# Mutating a minibinder against an archaeal ferredoxin

The starting design is a 63-residue helical minibinder that rests its second and third helices on an archaeal ferredoxin.

Target sequence: MTHKAIVVDQMRCNGCQICEIHCSRIKEGKVWLEASRIRIFPFYPGIDIAVVCQQCENAPCMDACPVDAFYRDKGTDAVLIDQEKCVGCRSCIKACPIGAIHLHPEGKKAIKCDLCGGDPECVKRCPENALEYRMTPFDAKKSPDEIAEDIKKKFMITG

Starting binder: QHHEIRKRILKFLLSILRILYKKRMRNSFRARYVIRMAARLARENQELYEIYIDFMYFHSKYQ

Helix 2 lies across the target's loops around Cys13 and Pro45, while helix 3 covers target Ile18 and Ile21 and reaches toward Pro127. All structures and binding changes here are computed predictions, unconfirmed by measurement.

## Round 1: Ile53Met, Met56Arg

For Ile53Met with Met56Arg, the model expects binding to fall sharply. The original helix 3 residues pack against target Ile21 and Ile18, respectively, and the variant cannot be placed reliably. Charge on this hydrophobic patch may be costly, though neither mutation is tested alone. The starting design remains the baseline.

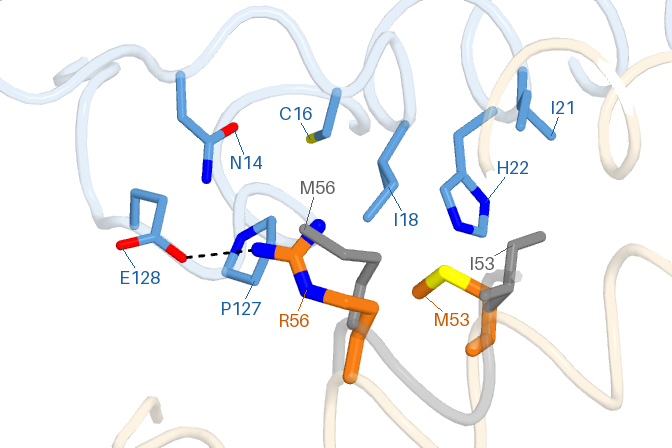
Ile53Met and Met56Arg near target Ile18 and Ile21, with old side chains gray, new ones orange and target residues blue. Here and below, any dashes link polar atoms that lie close in one sampled model; the text goes by what most predictions agree on, which may be fewer bonds.

## Round 2: Arg32Tyr, Ile35Met, Arg36Glu

Judged against the baseline, Arg32Tyr, Ile35Met and Arg36Glu greatly diminish predicted binding. The helix 2 arginines originally hydrogen-bond to the target's backbone, with Arg36 also pairing with target Asp48. The variant sits differently: Tyr32 meets target Gln17 and Ile40, while Met35 and Glu36 hardly engage. Asp48 plausibly repels the glutamate.

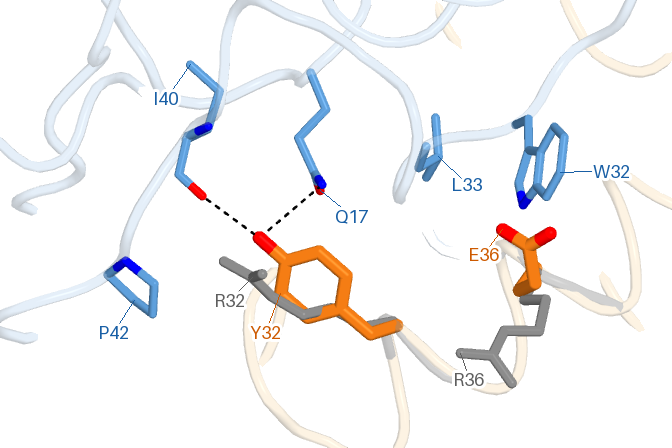
Arg32Tyr and Arg36Glu near target Gln17, Leu33 and Ile40, with the old binder overlaid on the new pose.

## Round 3: Tyr49Ile, Tyr57Glu

Put simply, Tyr49Ile and Tyr57Glu are predicted to make the binder stick more tightly. On helix 3, Ile49 keeps target Ile21 and Val31 but releases Leu33. Glu57 preserves the hydrogen bond to target His22 and trades tyrosine's packing and backbone bond for a salt bridge to Arg125, which may explain the gain. Binder Asn27 also bonds to target Met11's backbone. Both mutations enter the baseline.

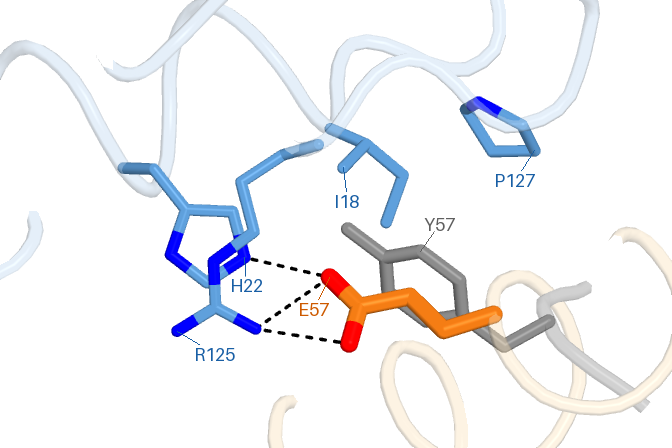
Tyr57Glu beside target His22 and Arg125.

## Round 4: Glu50Asp, Tyr52Asp

Glu50Asp with Tyr52Asp is a large predicted loss for binding. In the baseline, Glu50 pairs with target Arg25, while Tyr52 bonds to target Cys16's backbone and covers Cys16, Ile18 and Ile21. No dependable pose emerges, perhaps because a short, charged aspartate cannot replace that ring.

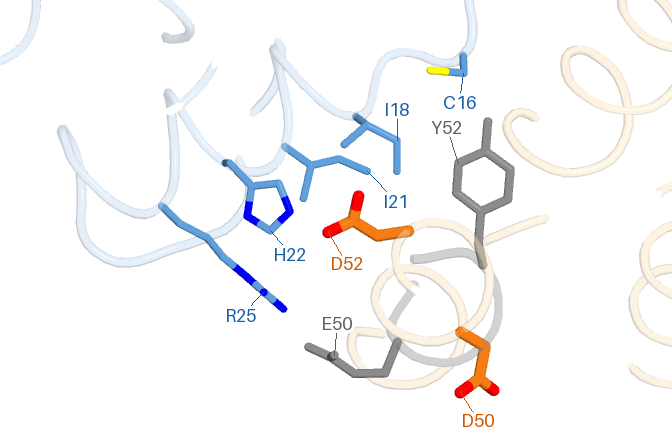
Glu50Asp and Tyr52Asp overlaid on the earlier pose, near target Cys16, Ile21 and Arg25.

## Round 5: Arg32Gln, Tyr52Trp

According to the structural model, Arg32Gln with Tyr52Trp decreases binding. Gln32 loses arginine's hydrogen bonds to the backbone of target Met11 and Cys13, probably for lack of reach. Trp52 holds target Cys16 but leaves Ile18 and Ile21. Elsewhere, binder Ala39 and Arg40 gain packing, while Asn27's hydrogen bond and Arg43's salt bridge disappear.

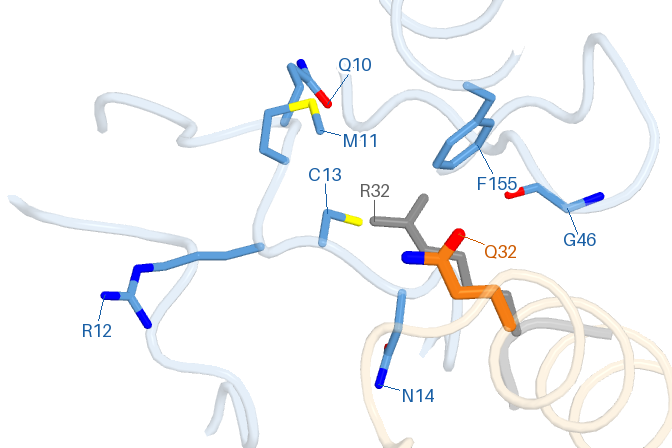
Arg32Gln beside target Met11, Cys13 and Asn14.

## Round 6: Arg26Gly, Arg32Lys, Ile35Gln

For Arg26Gly, Arg32Lys and Ile35Gln, the model expects binding to drop steeply. The baseline's loop residue Arg26 pairs with target Glu128, and Ile35 rests on target Asn14 and Cys16. The variant has no convincing placement, possibly because these supports change together with the binder's Arg32 anchor.

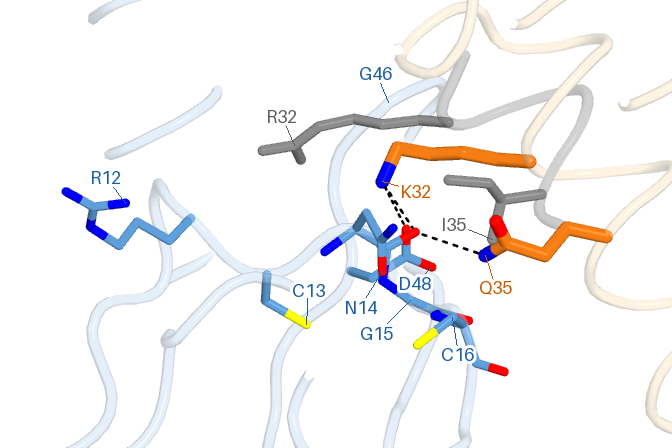
Arg32Lys and Ile35Gln near target Cys13, Asn14 and Cys16.

## Round 7: Arg32Lys, Ile49Leu, Glu57Asp

Against the baseline, Arg32Lys, Ile49Leu and Glu57Asp confer much weaker predicted binding. Leu49 keeps isoleucine's contacts, but Lys32 loses target Cys13, Gly46 and Phe155, and Asp57 loses target His22 while retaining Arg125. Binder Asn27's bond also goes. Every charge is preserved, so side-chain length and hydrogen-bond geometry probably matter too.

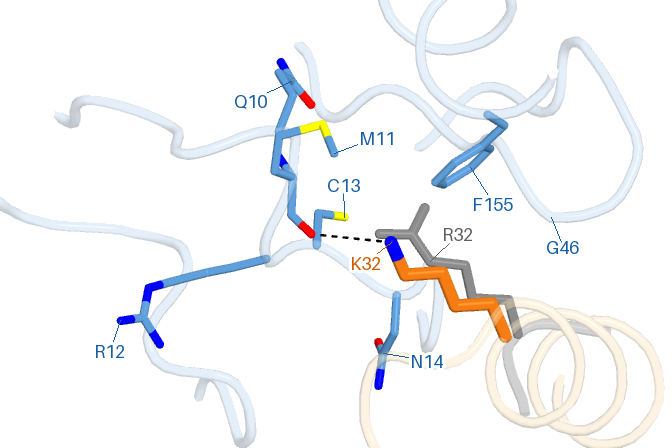
Arg32Lys beside target Met11, Cys13 and Phe155.

## Round 8: Arg36Leu, Ile49Leu, Tyr52Lys

Arg36Leu, Ile49Leu and Tyr52Lys are predicted to make the binder stick far less tightly. The model settles on no reliable arrangement. Leucine cannot reproduce Arg36's polar bonds to target Tyr44, Ile47 and Asp48, and lysine seems poorly suited to the hydrophobic surface under binder Tyr52.

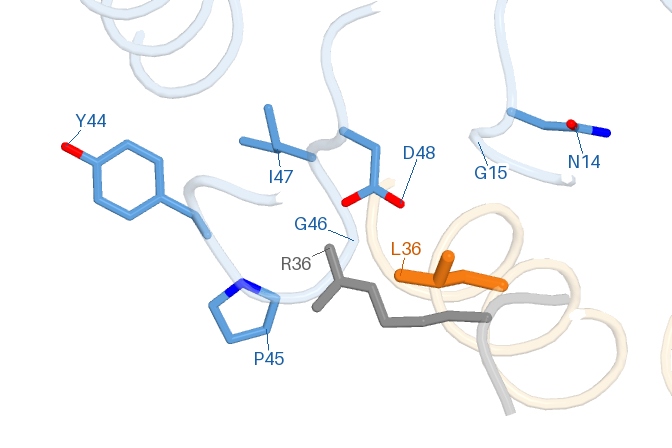
Arg36Leu near target Tyr44, Ile47 and Asp48.

## Round 9: Tyr52Leu, Glu57Tyr

Tyr52Leu with Glu57Tyr is roughly binding-neutral in the model. In an altered pose, Leu52 contacts only target Ile21. Tyr57 gives up the salt bridge but packs against target Ile18 and Pro127 and bonds to His22 and Arg125's backbone, possibly compensating for the smaller residue at 52. Neither mutation is kept.

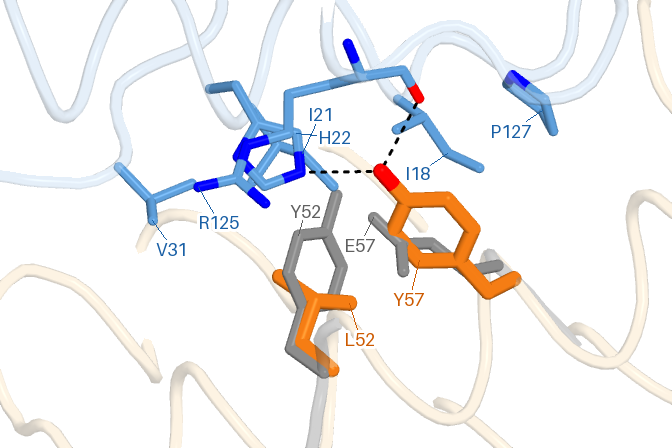
Tyr52Leu and Glu57Tyr near target Ile21, His22 and Arg125, with the old binder overlaid on the new pose.

## Round 10: Arg26Asn, Arg36Tyr, Ile53Met

According to the model, Arg26Asn, Arg36Tyr and Ile53Met decrease binding. Asn26 hydrogen-bonds to target Glu128, as does binder Tyr21, but the salt bridge is gone. Tyr36 merely grazes target Asp48, and Met53 shifts from target Ile21 toward His22. Binder Arg43 also loses target Glu34, so reduced charge pairing is a plausible cause.

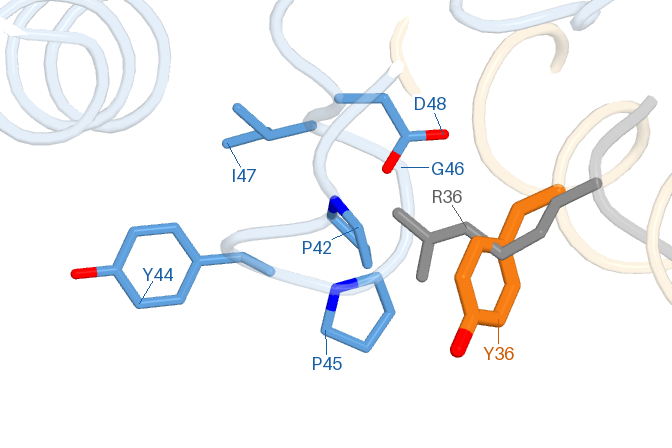
Arg36Tyr near target Pro42, Gly46 and Asp48.

## Round 11: Glu50Lys, Tyr52Asp

For Glu50Lys with Tyr52Asp, the model expects binding to fall sharply. The variant finds no trustworthy pose. Lys50 would face the like-charged target Arg25, and Asp52 would again put charge against the target's isoleucines.

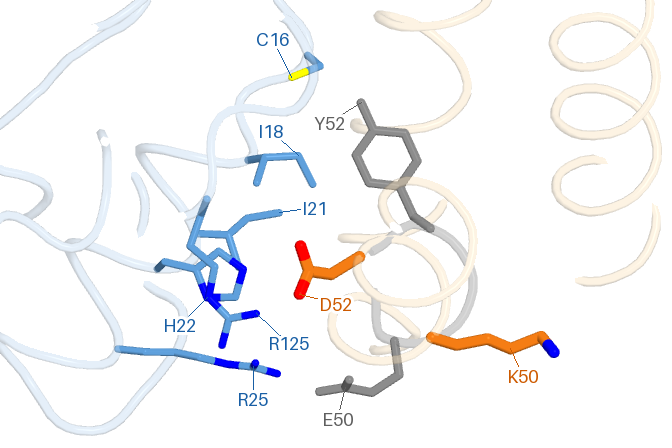
Glu50Lys and Tyr52Asp overlaid on the earlier pose, near target Ile18, Ile21 and Arg25.

## Round 12: Arg26Leu, Gln46Asn, Tyr52Leu

Judged against the baseline, Arg26Leu, Gln46Asn and Tyr52Leu greatly diminish predicted binding. The binder repositions, with Leu26 on target Asn14 and Cys16 instead of Glu128. Asn46 stays marginal, and Leu52 retains only target Ile21. Unlike round 9, this variant lacks Arg26 and Tyr57, which may explain the difference.

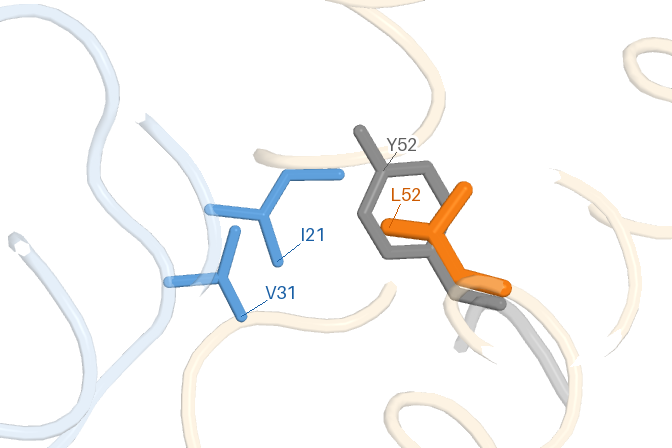
Tyr52Leu near target Ile21 and Val31, with the old binder overlaid on the new pose.

## Round 13: Gln1Ser, Tyr33Arg, Asn45Asp

Gln1Ser, Tyr33Arg and Asn45Asp are predicted to make the binder stick more tightly. None of these positions contacts the target steadily in the baseline, and afterward Arg33, on helix 2, only brushes target Pro45 and Gly46. The contacts do not explain the gain. All three are carried forward.

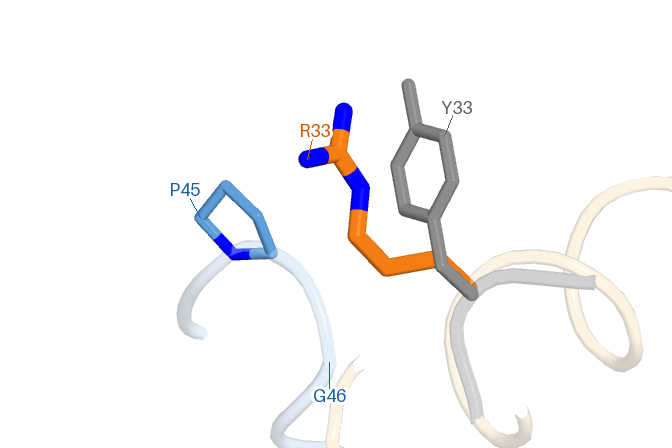
Tyr33Arg beside target Pro45 and Gly46.

## Round 14: Ile19Arg, Phe29Pro

Ile19Arg with Phe29Pro is computed to be about binding-neutral. Position 19, on helix 1, stays off the interface. Early in helix 2, Pro29 exchanges target Pro45 and Gly46 for Phe155, while binder Arg33 and Arg36 add packing that may compensate. The baseline stands.

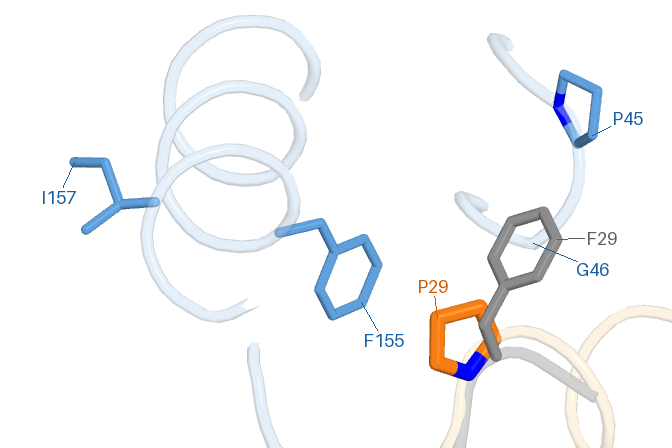
Phe29Pro near target Pro45, Gly46 and Phe155.

## Round 15: Ala39Val, Tyr62Asn

According to the structural model, Ala39Val with Tyr62Asn increases binding. On helix 2, the larger Val39 packs against target Gln17, which alanine scarcely reaches. In the tail, Asn62 bonds to target Cys126's backbone, where tyrosine has no stable contact. Binder Arg26 and Lys61 gain bonds to target Pro127's backbone, although Ile49 loses target Val31. Either mutation could be responsible, and both are kept.

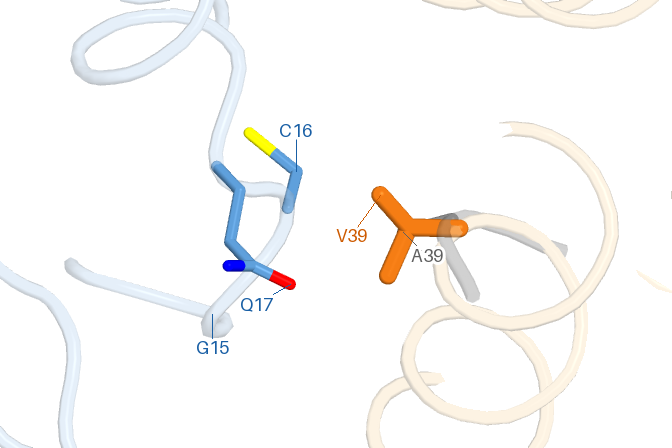
Ala39Val beside target Cys16 and Gln17.

## Round 16: Ile9Arg, Leu14Phe

For Ile9Arg with Leu14Phe, the model expects binding to fall steeply. Neither helix 1 position steadily touches the target before or after, yet binder Arg26 loses target Pro127 and Glu128, while Asn27 gains a bond to target Arg12. Disturbed packing within the binder may displace this loop.

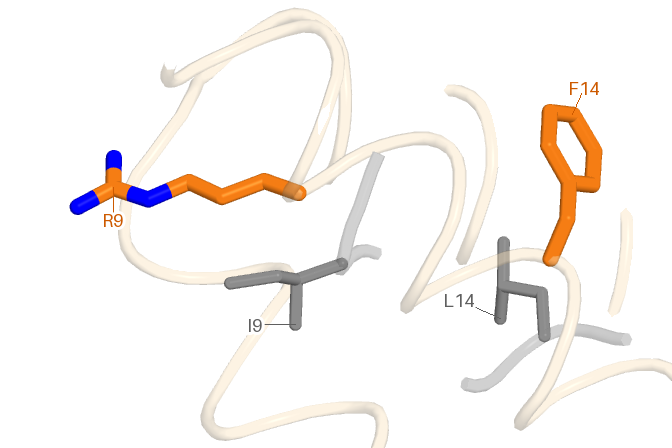
Ile9Arg and Leu14Phe, with the old binder overlaid on the new pose.

## What the target wants

The best design comes from round 15 and is predicted to bind far better than the start. It carries Gln1Ser, Tyr33Arg, Ala39Val, Asn45Asp, Tyr49Ile, Tyr57Glu and Tyr62Asn.

Final binder: SHHEIRKRILKFLLSILRILYKKRMRNSFRARRVIRMAVRLAREDQELIEIYIDFMEFHSKNQ

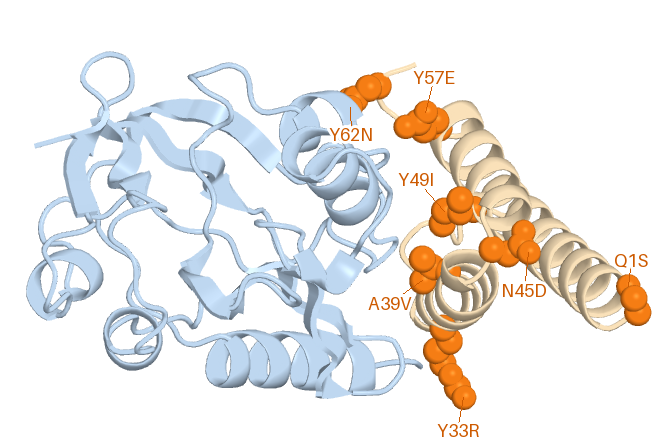
The final complex, with the target pale blue, the binder pale orange and mutated side chains as orange spheres.

The predictions favor arginines at binder positions 32 and 36 to hydrogen-bond with the target's backbone, and hydrophobic Ile35, Ile49, Tyr52, Ile53 and Met56 over target Cys16, Ile18 and Ile21. Around these, they favor complementary charges: binder Arg26, Arg36, Arg43, Glu50 and Glu57 opposite target Glu128, Asp48, Glu34, Arg25 and Arg125, respectively. Binder Val39 and Asn62 extend the interface with compact packing and a backbone bond.

Because mutations come in groups, individual contributions remain inferred. The predictions argue against replacing the binder's arginines at 26, 32 or 36, even with lysine at 32, against charge at 52 or 56, and against assuming that helix 1 can change freely because it lies off the interface.